# A minibinder against a Leptospira WGR domain protein

The target is a WGR domain protein from Leptospira.

Target sequence: MKHYLTFQDDKSDKFWQIEVSENSFTVTYGKTGTSGQTQIKTFDDKEICLKEAKKLLSEKLKKGYVETDPPISSTSSDSSKKKTQLPQKLLFLKQNQK

Starting binder sequence: SSEEDDIDDMIQYAEIGMDEYVKNGGTPEEASEIYMNKVLKKTKKKKLKKKIKKKFKKIYKKIKKKLKQ

In silico complex, binder last:
């Protein structure tokens, strides 16, 4: 079980992630774009761990968090950003002399 | 839904941290003071501070109850 959520409003732009492994869950949270903080909680029983993790997930969704892809998937948007276009811009200007 | 929701989130994260702190040998008193003060710094609103203290008192009692078991 692994879920990545984001929350955005007028004052907030933050993420929350949970991953369950055996009888522990790992929560990572912070400002979107940062590494955030990580907390681990261990339970005596893996069923209890999973139940608590699902409860936390449900609570975040009710608060307005939206499930999205983790930051690694941002490559398609960021790779189209500005700096890689500079060489093309210079060639474009030379062509536009026409 | 903004500032109050952020405080609620921080209290939830603080409870997770307090549980782990005590599990690693800390006292419930230390855990409560450390984590409650971190959350109290996030607001100057008297009403929110009262809510924060109330919630941390409940978390403290829950942890102490678990230790006496």
């Amino acid at each position: 079980m692994k879920h990545y959520l984001t929350f955005q409003d007028d004052k907030s732009d933050k993420f929350w992630q949970i991953e369950v492994s055996e009888n522990s869950f790992t929560v990572t949270y912070g400002k979107t774009g940062t590494s955030g903080q990580t907390q681990i909680k261990t339970f005596d029983d893996k069923e209890i761990c999973l139940k608590e993790a699902k409860k936390l997930l449900s609570e975040k969704l009710k608060k307005g968090y939206v499930e999205t892809d983790p930051p690694i998937s941002s490559t398609s948007s960021d790779s189209s950003k500005k700096k890689t276009q500079l060489p093309q811009k210079l060639l474009f200007l030379k062509q536009n002399q026409k | 839904s903004s500032e109050e929701d952020d405080i609620d989130d921080m209290i939830q994260y603080a409870e997770i941290g307090m549980d782990e702190y005590v599990k690693n040998g800390g006292t419930p008193e230390e855990a409560s003071e450390i984590y409650m003060n971190k959350v109290l710094k996030k607001t100057k609103k008297k009403k929110l501070k009262k809510k924060i203290k109330k919630k941390f008192k409940k978390i403290y009692k829950k942890i102490k109850k678990k230790l006496k078991q």

All structures here are computed, and every verdict on binding is a prediction drawn from a modelled interface, not a measurement.

## The face of the first helix

The first candidate mutates the binder's Glu3 to Asp and Asp19 to Asn, both in its first helix, and underperforms the starting design in silico. Glu3 has no stable contact, whereas Asp19 forms a salt bridge with the target's Lys41. The candidate has no reliable pose, but losing that charge is a plausible cause.

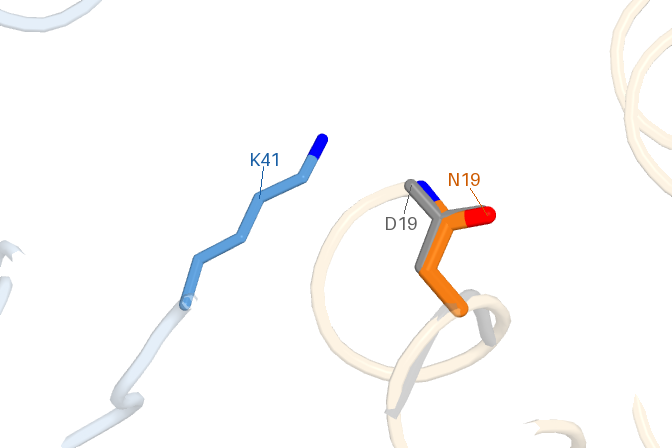
Asp19 to Asn, overlaid on the earlier pose beside target Lys41, with the old side chain gray, the new one orange and target residues blue. In every panel, a dashed line is a polar contact in that particular model; the text counts only contacts that most of the models share.

With Asp9 to Leu, Asp19 to Gly and Glu20 to Arg, predicted affinity decreases sharply. Binder Asp9 had paired with the target's Lys14, Lys60 and Lys63 and hydrogen bonded to its Tyr65, while Glu20 only grazed its Ile40 and Lys41. No dependable pose emerges. Removing acids and adding a base probably suits this lysine-rich surface poorly, and glycine may also loosen the helix.

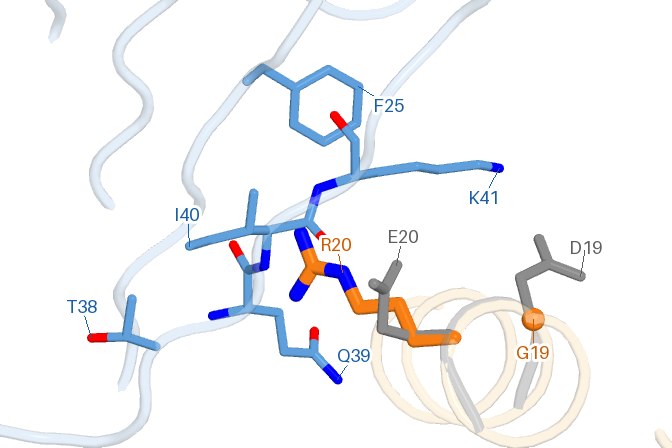
Glu20 to Arg and Asp19 to Gly, overlaid on the earlier pose near target Gln39, Ile40 and Lys41.

Asp6 to Ser with Gln12 to Leu leaves predicted affinity essentially unchanged, so the starting design remains the running best. Ser6 gives up a salt bridge to target Lys14. Gln12 had rested on target Leu56 and hydrogen bonded to Glu59 and Lys60, whereas Leu12 lies against Val27. In the shifted pose, binder Asp9 loses several contacts but Asp5 pairs with target Lys14 and Lys60, which may compensate.

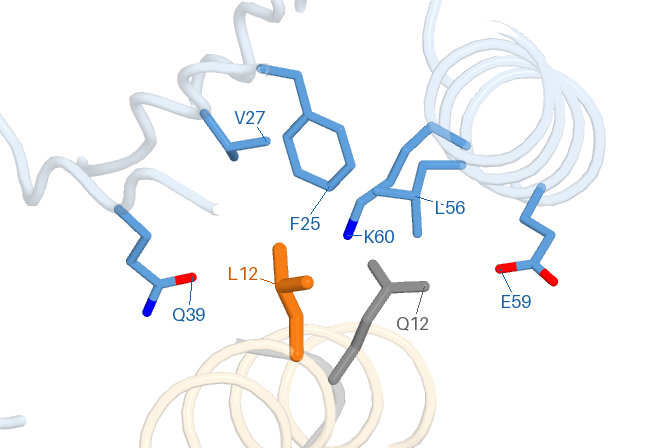
Gln12 to Leu, with target Val27, Leu56, Glu59 and Lys60.

The next candidate combines Asp6 to Gln, Tyr13 to Trp and Glu20 to Asn, and the modelled interaction gets much weaker. Binder Tyr13 had leaned on the target's Trp16 and Tyr29, with hydrogen bonds to Lys60 and, through a backbone contact, Gln39. Tryptophan may be too bulky here, but two acids also disappear, and without a trustworthy pose the effects cannot be separated.

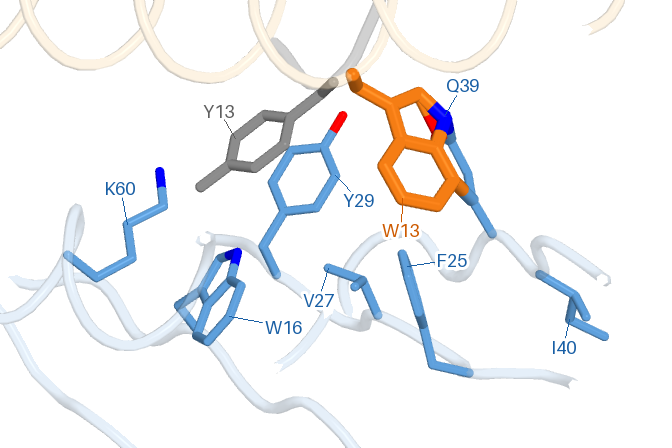
Tyr13 to Trp, with target Trp16, Tyr29, Gln39 and Lys60.

## The target's strands beneath positions 13 and 16

Tyr13 to Met, made alone, outperforms the starting design in silico and becomes the running best. Methionine gives up the tyrosine's hydrogen bonds and settles on the target's Val27, Tyr29, Thr38 and Gln39. The pose shifts, bringing binder Asp9 against target Tyr29, Ile16 against Lys41 and Glu20 against Ile40, although Asp9 no longer pairs with Lys63. A flexible, nonpolar side chain seems to fit these strands better than a rigid ring.

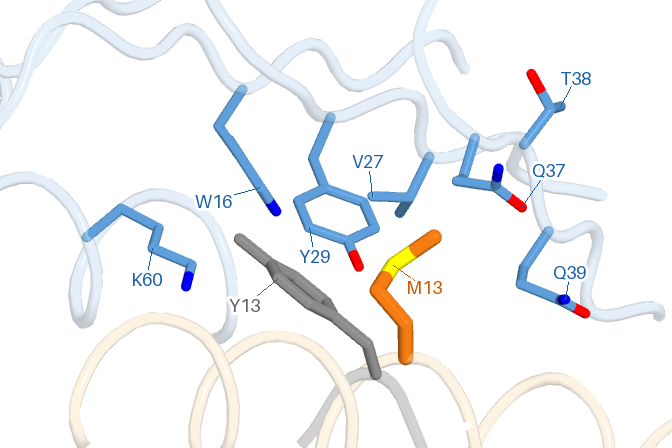
Tyr13 to Met, with target Val27, Tyr29, Thr38 and Gln39.

When Asp9 to Ile, Met13 to Tyr and Gly17 to Glu are combined, predicted affinity decreases steeply. The candidate undoes the methionine's fit, removes the acid that pairs with target Lys14 and Lys60, and adds bulk where glycine just skimmed target Gln39. Any of these could contribute, and the pose is too uncertain to say which.

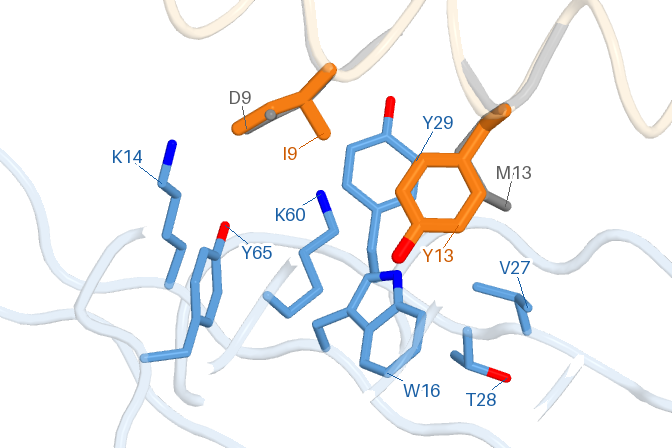
Met13 to Tyr and Asp9 to Ile, overlaid on the earlier pose near target Lys14, Val27, Tyr29 and Lys60.

Met13 to Ala with Ile16 to Glu underperforms the running best in silico. Binder Ile16 had covered the target's Phe25, Gln39 and Lys41, but in the shifted pose both new residues rest only on Gln39. Fresh contacts from binder Ser2 and Asp5 to target Lys14 apparently cannot make up for the lost nonpolar packing.

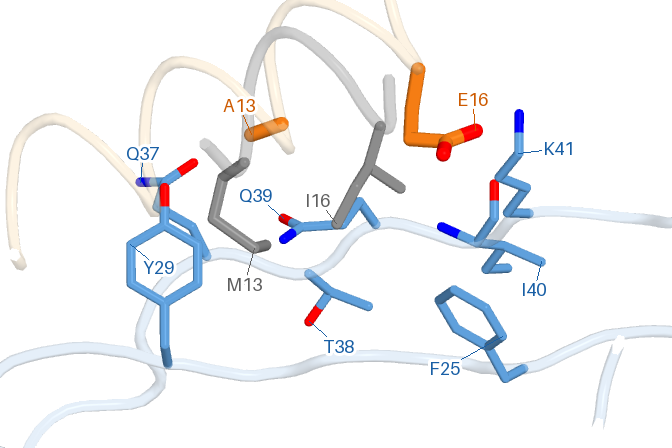
Ile16 to Glu and Met13 to Ala, with target Phe25, Tyr29, Thr38 and Gln39.

## The second helix and the surface around target Thr42

Lys42 to Tyr, in the binder's second helix, makes no appreciable difference to predicted affinity and is not kept. Neither side chain holds a lasting contact with the target, which probably explains the indifference.

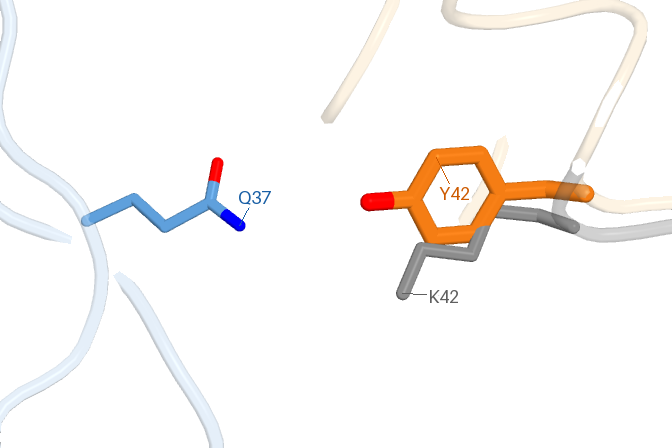
Binder Lys42 to Tyr, with target Gln37.

The modelled interaction gets weaker with the single mutation Glu20 to Asp. In the running best, this binder glutamate lies along the target's Ile40, Lys41 and Thr42 and hydrogen bonds to both the backbone and the side chain of Thr42. Aspartate keeps the charge but is one carbon shorter, and only brushes Ile40 and Lys41. Reach therefore appears to matter here, and charge alone is not enough.

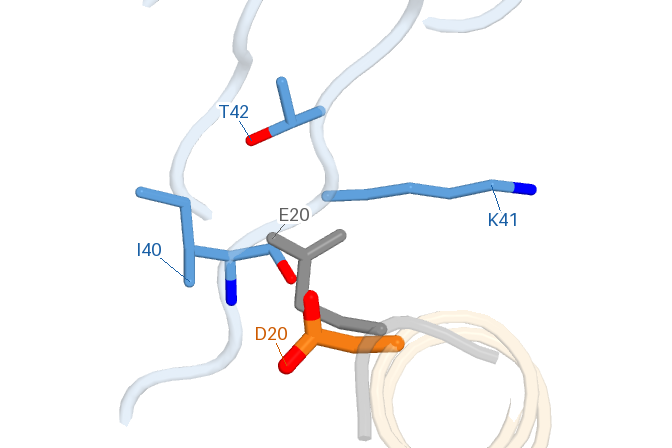
Glu20 to Asp, with target Ile40, Lys41 and Thr42.

Pairing Glu20 to Leu with Tyr35 to Ile also decreases predicted affinity. Leu20 rests on target Lys41 and Phe43 but has no polar group to offer Thr42, and Ile35, in the second helix, loses the tyrosine's faint touch on target Gln39. The pose moves, taking binder Met13 off target Tyr29 and Thr38 and separating Asp9 from Lys14. The glutamate's hydrogen bonds may help keep the whole helix in register.

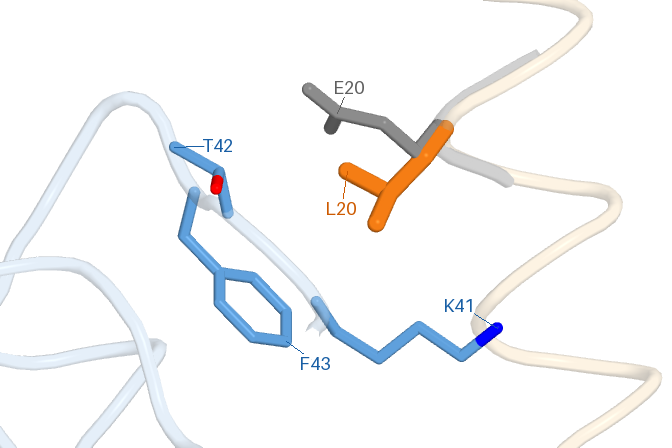
Glu20 to Leu, with the old binder overlaid on the new pose beside target Lys41, Thr42 and Phe43.

A candidate carrying Glu20 to Ile and Lys23 to Thr underperforms by a wide margin in silico. Binder Lys23 had lain against target Thr42 and formed a salt bridge with Asp44 in the adjoining loop. No credible pose is found, but these short, uncharged, branched residues could preserve neither that bridge nor the glutamate's hydrogen bonds, and both tend to be poor helix formers.

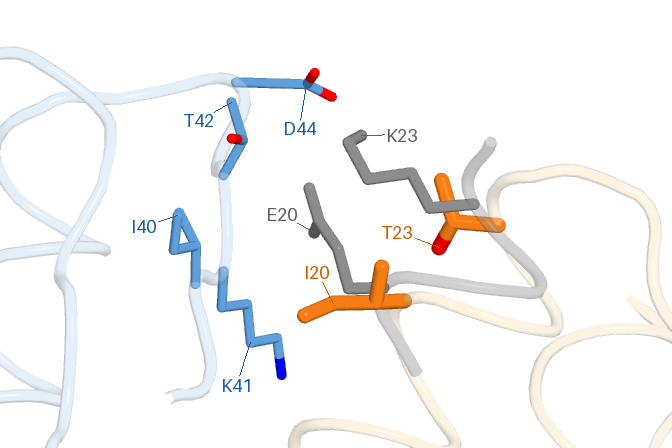
Glu20 to Ile and Lys23 to Thr, with target Ile40, Lys41, Thr42 and Asp44.

## The ends of the first helix and the helices beside it

With Asp5 to Ser and Lys23 to Arg, the modelled interaction gets much stronger, and this candidate becomes the running best. Ser5 hydrogen bonds to target Lys14, which Asp5 had hardly reached. Arg23 retains the contacts with target Thr42 and Asp44 and also lies against Phe43, as suits its broad, flat guanidinium group. Binder Ile16 gains target Val27 too. Both ends of the helix seem better secured, though neither mutation can be credited alone.

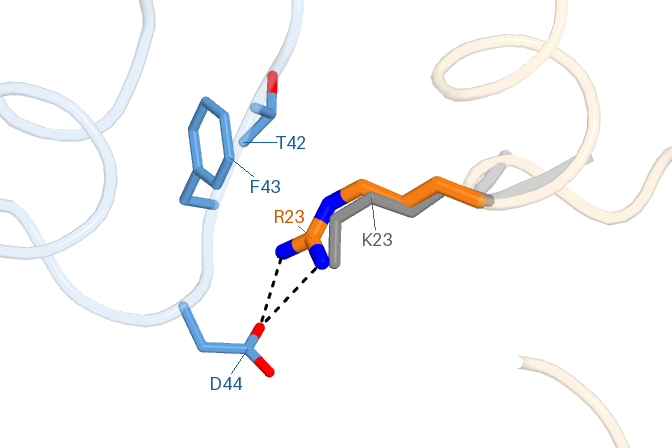
Lys23 to Arg, with target Thr42, Phe43 and Asp44.

Next come Ile7 to Ala, Lys41 to Arg and Lys62 to Arg, one in each binder helix; predicted affinity increases, and all three are carried forward. None of these positions contacts the target steadily, before or after, so their own contacts do not explain the gain. The effect may be indirect: binder Gln12 gains a hydrogen bond to target Trp16, and binder Lys66 no longer sits near the like charge of target Lys41.

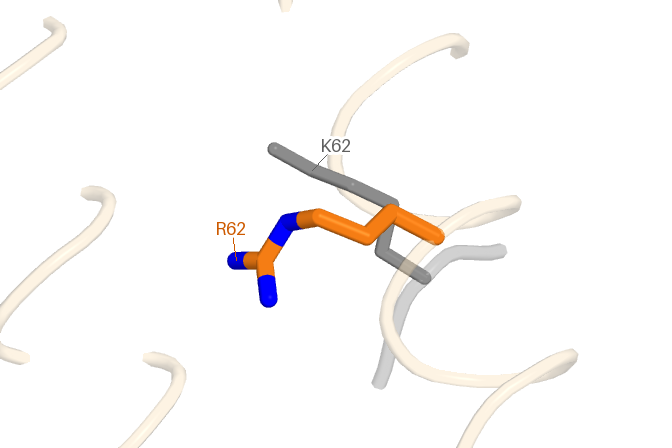
Binder Lys62 to Arg, with no target residue close enough to be drawn.

## The charged contacts of the first helix

Asp9 to Arg, Arg23 to Val and Tyr35 to Phe together make the modelled interaction far weaker. The binder adopts a different pose, with Arg9 against the target's Phe43, Ile48 and Glu52, Val23 against its Tyr29 and Gln37, and Phe35 without a stable partner. In the former pose, Arg9 would face target Lys14 and Lys60, and valine could not pair with Asp44. The charges at these positions probably help to orient the helix.

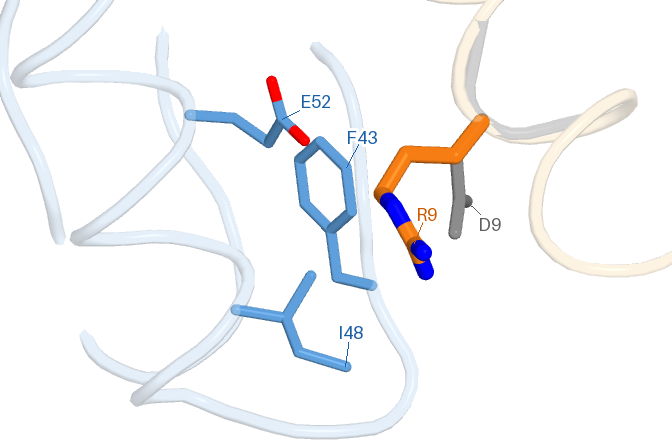
Asp9 to Arg, with the old binder overlaid on the new pose beside target Phe43, Ile48 and Glu52.

Predicted affinity decreases for Ser5 to Glu combined with Glu20 to Asp. Glu5 scarcely meets target Lys14, despite its opposite charge, and Asp20 keeps Ile40 but again misses Thr42. Nearby, binder Arg23 loses its hold on target Phe43 and the Thr42 backbone. Binder Asp9 regains target Lys63, apparently too little to offset these losses.

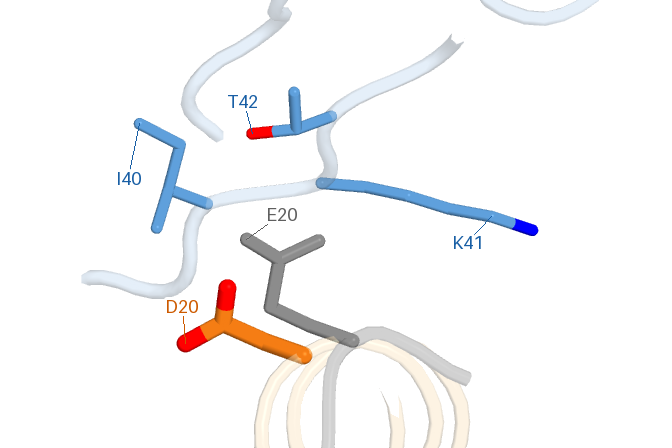
Glu20 to Asp, with target Ile40, Lys41 and Thr42.

The candidate with Asp9 to Glu and Lys42 to Tyr underperforms the running best heavily in silico. Glu9 keeps the bonds to target Lys14 and Tyr65, but trades Lys60 for Lys63 and no longer nestles against the rings of Tyr29 and Tyr65. Binder Ser5, Gln12 and Met13 lose their respective contacts with target Lys14, Trp16 and Thr38, despite new contacts elsewhere. Tyr42 has no steady partner and was neutral alone in an earlier design, so the longer acid is the likelier cause.

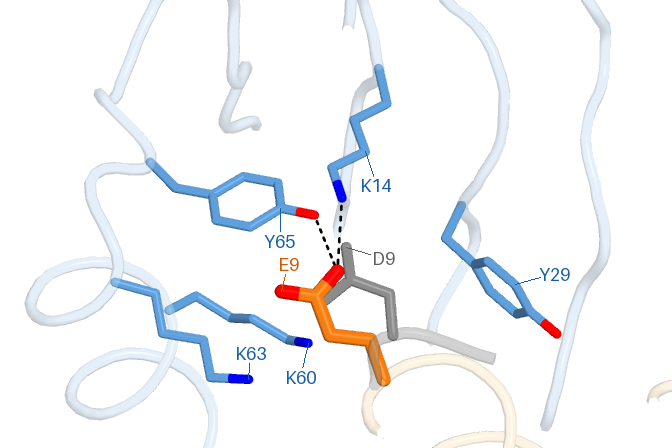
Asp9 to Glu, with target Lys14, Tyr29, Lys60, Lys63 and Tyr65.

## What the target asks of a binder

The overall best design carries Asp5 to Ser, Ile7 to Ala, Tyr13 to Met, Lys23 to Arg, Lys41 to Arg and Lys62 to Arg. It far outperforms the starting design in silico, and its interface is modelled with confidence.

Final binder sequence: SSEESDADDMIQMAEIGMDEYVRNGGTPEEASEIYMNKVLRKTKKKKLKKKIKKKFKKIYKRIKKKLKQ

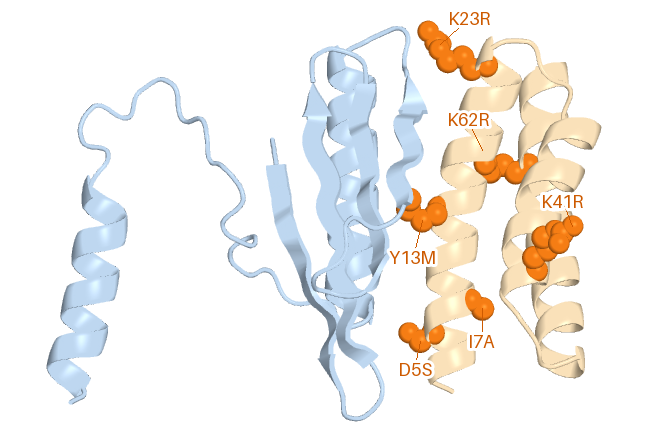
The final complex, with the target pale blue, the binder pale orange and the side chains that differ from the start as orange spheres.

The predictions favor a binder whose first helix carries the interface, with a nonpolar centre between polar ends. At one end, the short acid Asp9 fits among the target's Lys14, Lys60, Tyr29 and Tyr65, supported by Ser5 and Asp6 at Lys14 and by Gln12 at Trp16 and Lys60. In the centre, flexible Met13 and aliphatic Ile16 cover the strands around target Phe25, Val27, Tyr29 and Gln39. At the other end, the predictions favor Asp19 opposite target Lys41, a glutamate at position 20 long enough to reach Thr42, and Arg23 spanning Thr42, Phe43 and Asp44.

The clearest things to avoid, each tested alone, are tyrosine at binder position 13 and aspartate at position 20. Combined mutations also argue against replacing Asp9, even with glutamate, removing the charge at 19, 20 or 23, putting tryptophan or alanine at 13, and placing an acid at 16. Against this target, predicted affinity appears to depend on a side chain's length as well as its charge.